User: The target is an N-acetyltransferase from Actinomycetes.

Target sequence: MTINVNDVPEQKRFEARDEQDQLLGFVDYRQADDTITFIHTEVQPAAEGNGVGSTLARAVLDQARADGFTVVPQCSFIRGWIDRHPDYADLVSEL

Starting minibinder: LPVFSPEQRRLIRIFRRRFGDILDEYRRSIGEIARRGLPPEEFIAAIAALGRSEREAQRLKRFARRFIKLAEKLGVTLEQAHRALMQ

Expert: Every structure and binding outcome here is a computed prediction, not a measurement.

User: What happens with the binder swaps R18W, R66F and L70I?

Expert: Predicted binding is much weaker, so the starting design remains the incumbent. Binder R18 and R66 both hydrogen-bond to target T70, while binder L70 only grazes target L95. The variant cannot be placed reliably. Bulky aromatics may suit this polar spot poorly, but no swap is isolated.

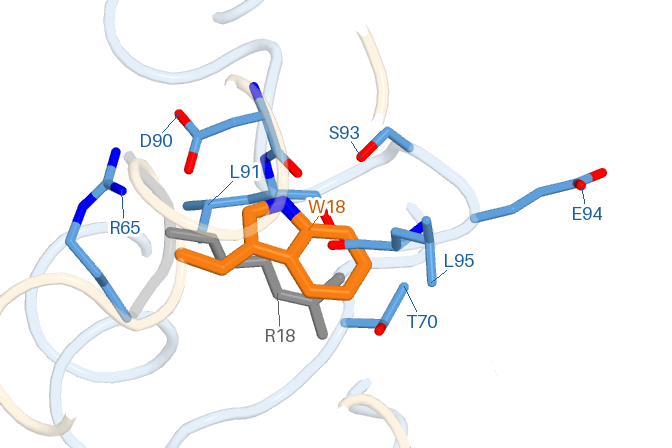
R18W overlaid on the starting pose near target T70, D90 and L95, with the old side chain gray, the new one orange and target residues blue. Here and below, any dashes link polar atoms that lie close in one sampled model; the text goes by what most predictions agree on, which may be fewer bonds.

User: What about R59Y?

Expert: It is expected to enhance affinity and joins the incumbent. In binder helix 3, the arginine hydrogen-bonds to the backbone of target A66 and touches D67. Tyrosine trades that bond for packing across target A66, D67 and G68, suggesting that a flat ring fits this stretch better.

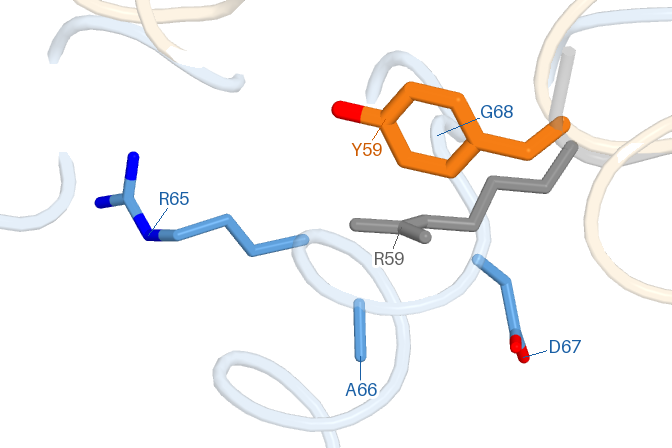
R59Y beside target A66, D67 and G68.

User: And I14T, R65K and R66M?

Expert: This step is expected to reduce affinity and is dropped. Binder T14 keeps target D90 but loses S93, and binder K65 gains a salt bridge to target D34. Binder M66 touches target L95 but cannot make arginine's bonds to D34 and T70, a loss that may outweigh the new bridge.

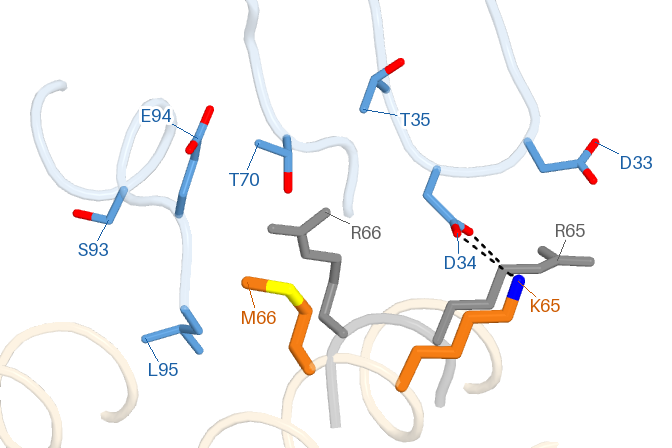
R66M and R65K near target D34, T70 and L95.

User: How do R18Q, P40D and R83E fare?

Expert: They are predicted to be very damaging, so the incumbent stands. In helix 1, binder R18 hydrogen-bonds to target T70 and the G68 and F69 backbone, and rests against D90. The shorter glutamine keeps only the F69 bond. Binder positions 40 and 83 make no lasting target contact before or after.

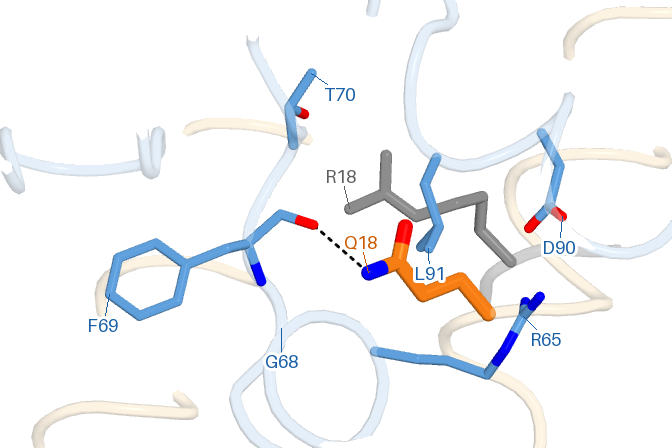
R18Q near target G68, F69, T70 and D90.

User: What do I14V, R62G and K73I do?

Expert: Predicted binding is far weaker, and none is kept. Binder R62 lies against target D34, G68 and F69 and hydrogen-bonds to the D67 backbone. Glycine removes that side chain and may loosen helix 3. The other swaps alter residues touching target D90, S93 and L95, and without a dependable pose the cause stays uncertain.

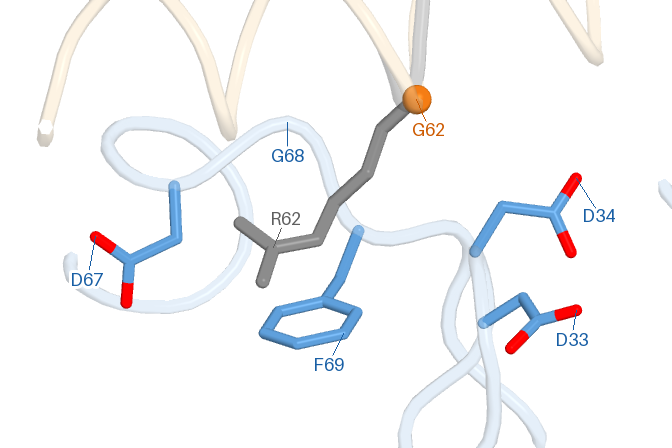
R62G overlaid on the incumbent's pose near target D34, D67, G68 and F69.

User: What about I14A, R18Q and K73R?

Expert: They are expected to reduce affinity sharply and are discarded. No trustworthy complex emerges. Shortening binder residues 14 and 18 plausibly weakens helix 1's hold around target D90, though the swap at binder 73, beside target L95, could also contribute.

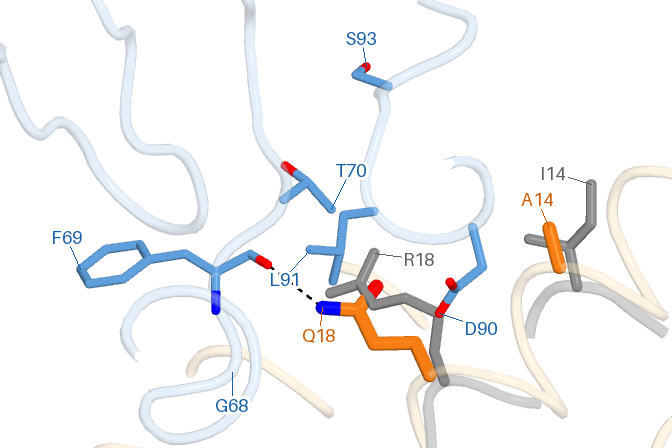
R18Q and I14A near target F69, T70, D90 and S93.

User: And E7I, R62F and R66K?

Expert: This step is predicted to be highly damaging, leaving the incumbent in place. Binder E7 has no stable partner, but the two arginines together bond to target D34, D67 and T70. Phenylalanine's ring cannot donate such bonds, and lysine offers fewer donors. That explanation is tentative because the variant's placement is unresolved.

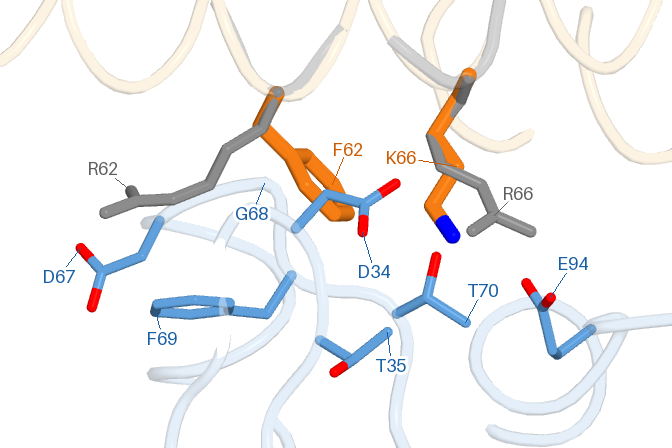
R66K and R62F overlaid on the incumbent's pose near target D34, D67 and T70.

User: What does R18Q do alone?

Expert: Predicted binding is much weaker, so it is not adopted here. Glutamine again retains only the backbone bond to target F69, and binder R66 loses its salt bridge to target D34. In this background, the swap is enough to cause a large predicted loss, probably because it lacks arginine's reach and charge.

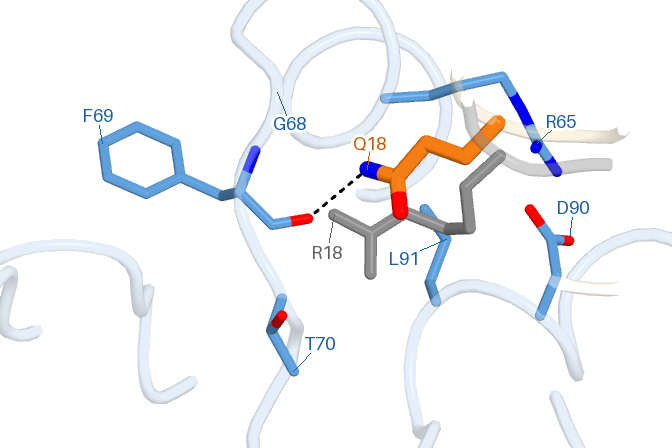
R18Q beside target G68, F69, T70 and D90.

User: And R17K alone?

Expert: It is predicted to be tolerated, with essentially no change, and the incumbent stays. Both side chains reach from helix 1 to touch target D90. Lysine adds a salt bridge there, without an evident net benefit.

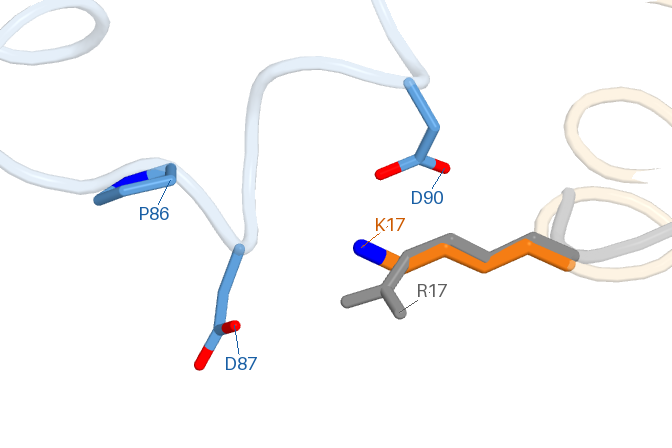
R17K near target P86, D87 and D90.

User: What about R17K, R18Q and I22T together?

Expert: Predicted binding is stronger, and all three enter the incumbent. Binder K17 forms a salt bridge with target D90 and a hydrogen bond to the D87 backbone, despite sitting near the positive target R65. Binder Q18 gives up target T70 and D90 but bonds to the backbone of target R65 and F69 and nestles against G68. Binder position 22 has no steady contact either way.

Neither R17K nor R18Q helps alone, so the neighbors may settle into a joint arrangement, perhaps with indirect help from I22T.

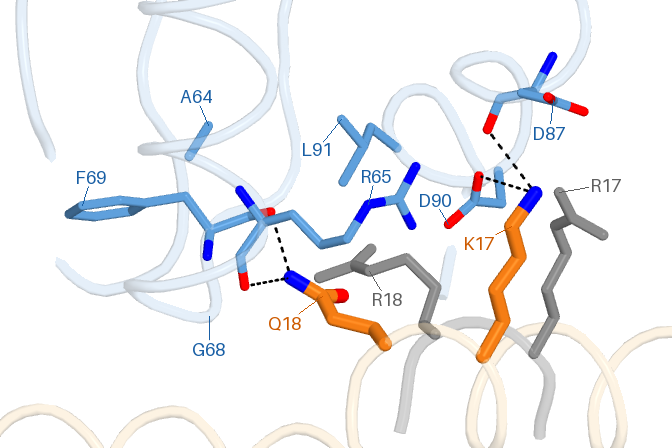
R18Q and R17K near target R65, G68, F69, D87 and D90.

User: How do D24R, F67H and T77S fare?

Expert: They are predicted to be advantageous and are carried forward. These binder positions, in helix 1, helix 3 and a loop, make no persistent target contact before or after, so contacts do not explain the gain. Extra positive charge might suit the acidic site, but no single swap can take credit.

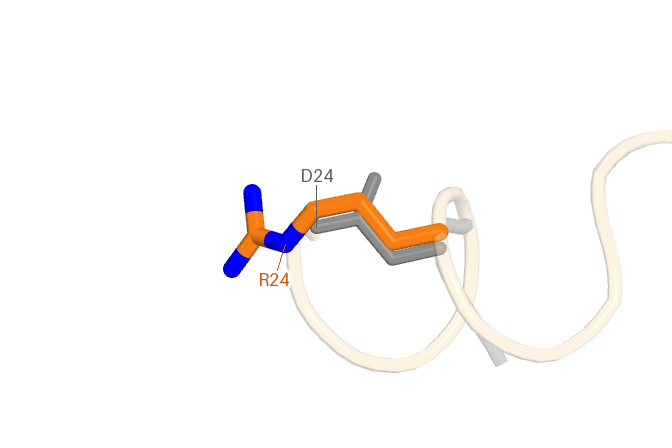
D24R, with no target residue close enough to draw.

User: And L11F, F15S and R62G?

Expert: They are expected to reduce affinity greatly and are set aside. The variant has no convincing docked arrangement. Binder F15 rests on target L95, which binder L11 just brushes, while binder R62 spans target D33, D34 and D67 through F69. Shrinking residues 15 and 62 probably undermines both patches.

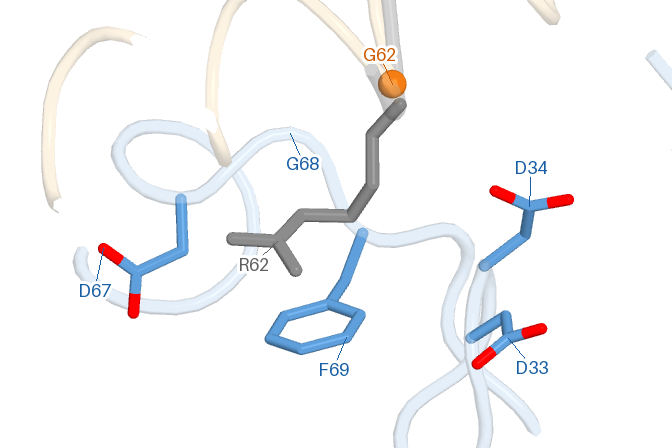
R62G overlaid on the incumbent's pose near target D33, D34 and G68.

User: What does R52E do?

Expert: Predicted binding is weaker, so binder R52 stays. Neither residue at this loop position holds on to the target, leaving no explanation in the contacts. Reversing the charge may lessen long-range attraction to the acidic site.

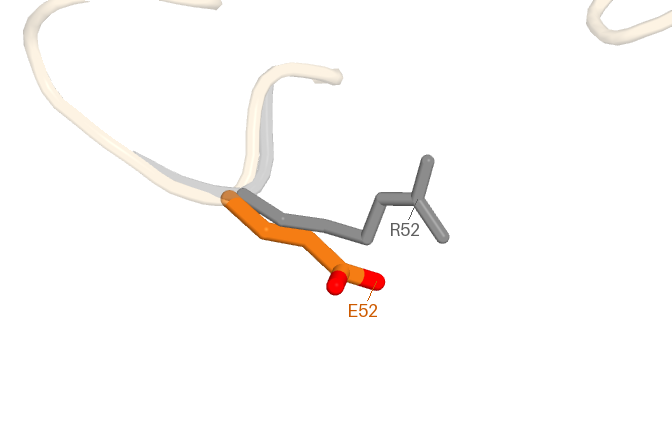
R52E, with no target residue near enough to show.

User: What about F15Y, R55K and R62Q?

Expert: The combination is predicted to be severely damaging, and the incumbent holds. It alters binder F15's packing against target L95, binder R55's salt bridge to target D67, and binder R62's broad contact. No reliable pose shows what replaces them. Every step replacing R62 has this result, which suggests that arginine matters, although other swaps always accompany it.

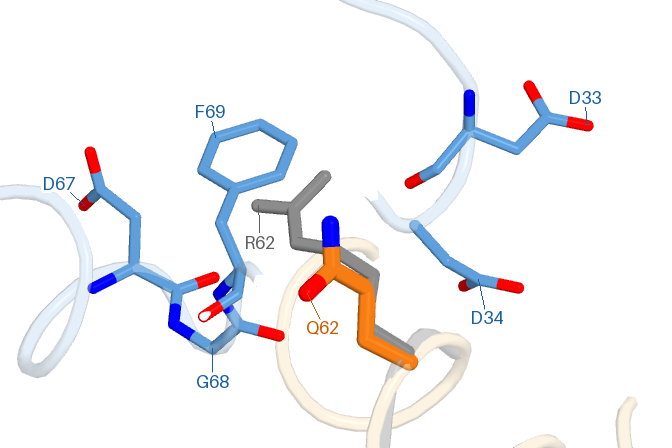
R62Q overlaid on the incumbent's pose near target D34, D67 and F69.

User: And Q58R, Y59R and R66N?

Expert: Predicted binding is far weaker, and they are dropped. Restoring arginine at binder 59 narrows its packing to target D67 alone. Binder N66 still touches target L95 but loses the hydrogen bonds to G68 and T70, probably because it is too short. Binder 58 stays out of steady contact.

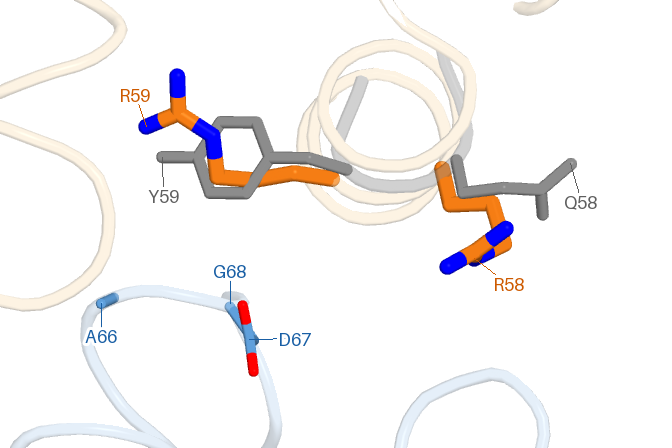
Y59R and Q58R near target A66, D67 and G68.

User: How do R55K, R65N and K73H do?

Expert: They are expected to reduce affinity markedly and are not kept. Binder K55 loses the salt bridge to target D67, and neutral binder N65 touches target D34 without pairing charges. Binder H73 packs against target L95, and helix 1 gains contacts with target E94, but these apparently cannot compensate.

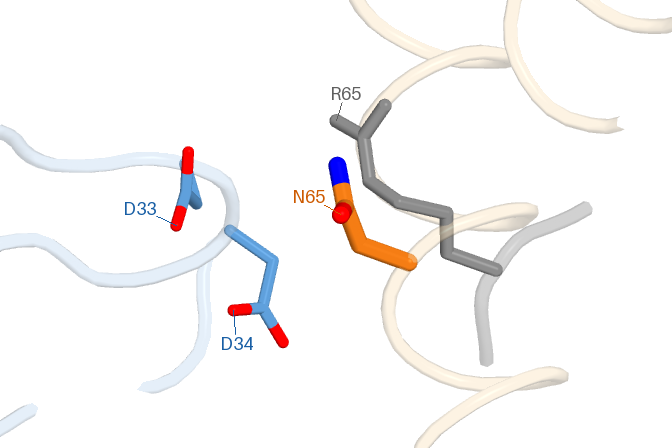
R65N beside target D33 and D34.

User: What about K17E, R65K and K73Q?

Expert: This step is predicted to be very damaging, so the incumbent is unchanged. Binder E17 loses the backbone bond to target D87 and puts a negative charge beside D90, likely turning attraction into repulsion. Binder K65 forms salt bridges with target D33 and D34, while binder 73 still only skims target E94 and L95.

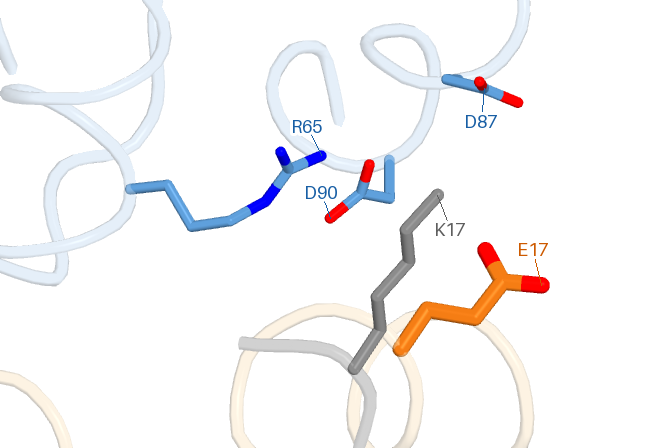
K17E near target R65, D87 and D90.

User: Which design is best overall, and what does this target want?

Expert: The best carries K17 and Q18 from R17K and R18Q, along with I22T, D24R, R59Y, F67H and T77S. Its predicted binding is far stronger than the starting design's, and its interface is modeled confidently.

Final sequence: LPVFSPEQRRLIRIFRKQFGDTLREYRRSIGEIARRGLPPEEFIAAIAALGRSEREAQYLKRFARRHIKLAEKLGVSLEQAHRALMQ

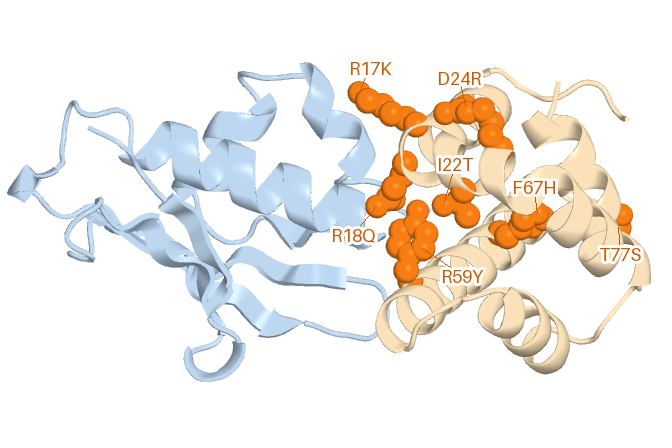
The whole final complex, with the target pale blue, the binder pale orange and side chains that differ from the start as orange spheres.

The predictions favor a positively charged binder face that pairs with the target's aspartates and hydrogen-bonds to exposed backbone. On binder helix 3, that means arginines at 55 and 65 for target D67 and D34, and at 62 and 66 for the target stretch from D67 to T70, though this evidence comes from combined swaps. Tyrosine at binder 59 is the one individually isolated gain.

On helix 1, they favor lysine at 17 facing target D90, with glutamine at 18 when K17 and T22 accompany it; without those partners, arginine at 18 does much better. Hydrophobic binder I14, F15 and F19, with L70 from helix 3, supply packing around target G68, S93 and L95.

The predictions disfavor acidic residues at binder 17 or 52, and combinations that replace the arginines at 62 or 66 with shorter or nonpolar side chains.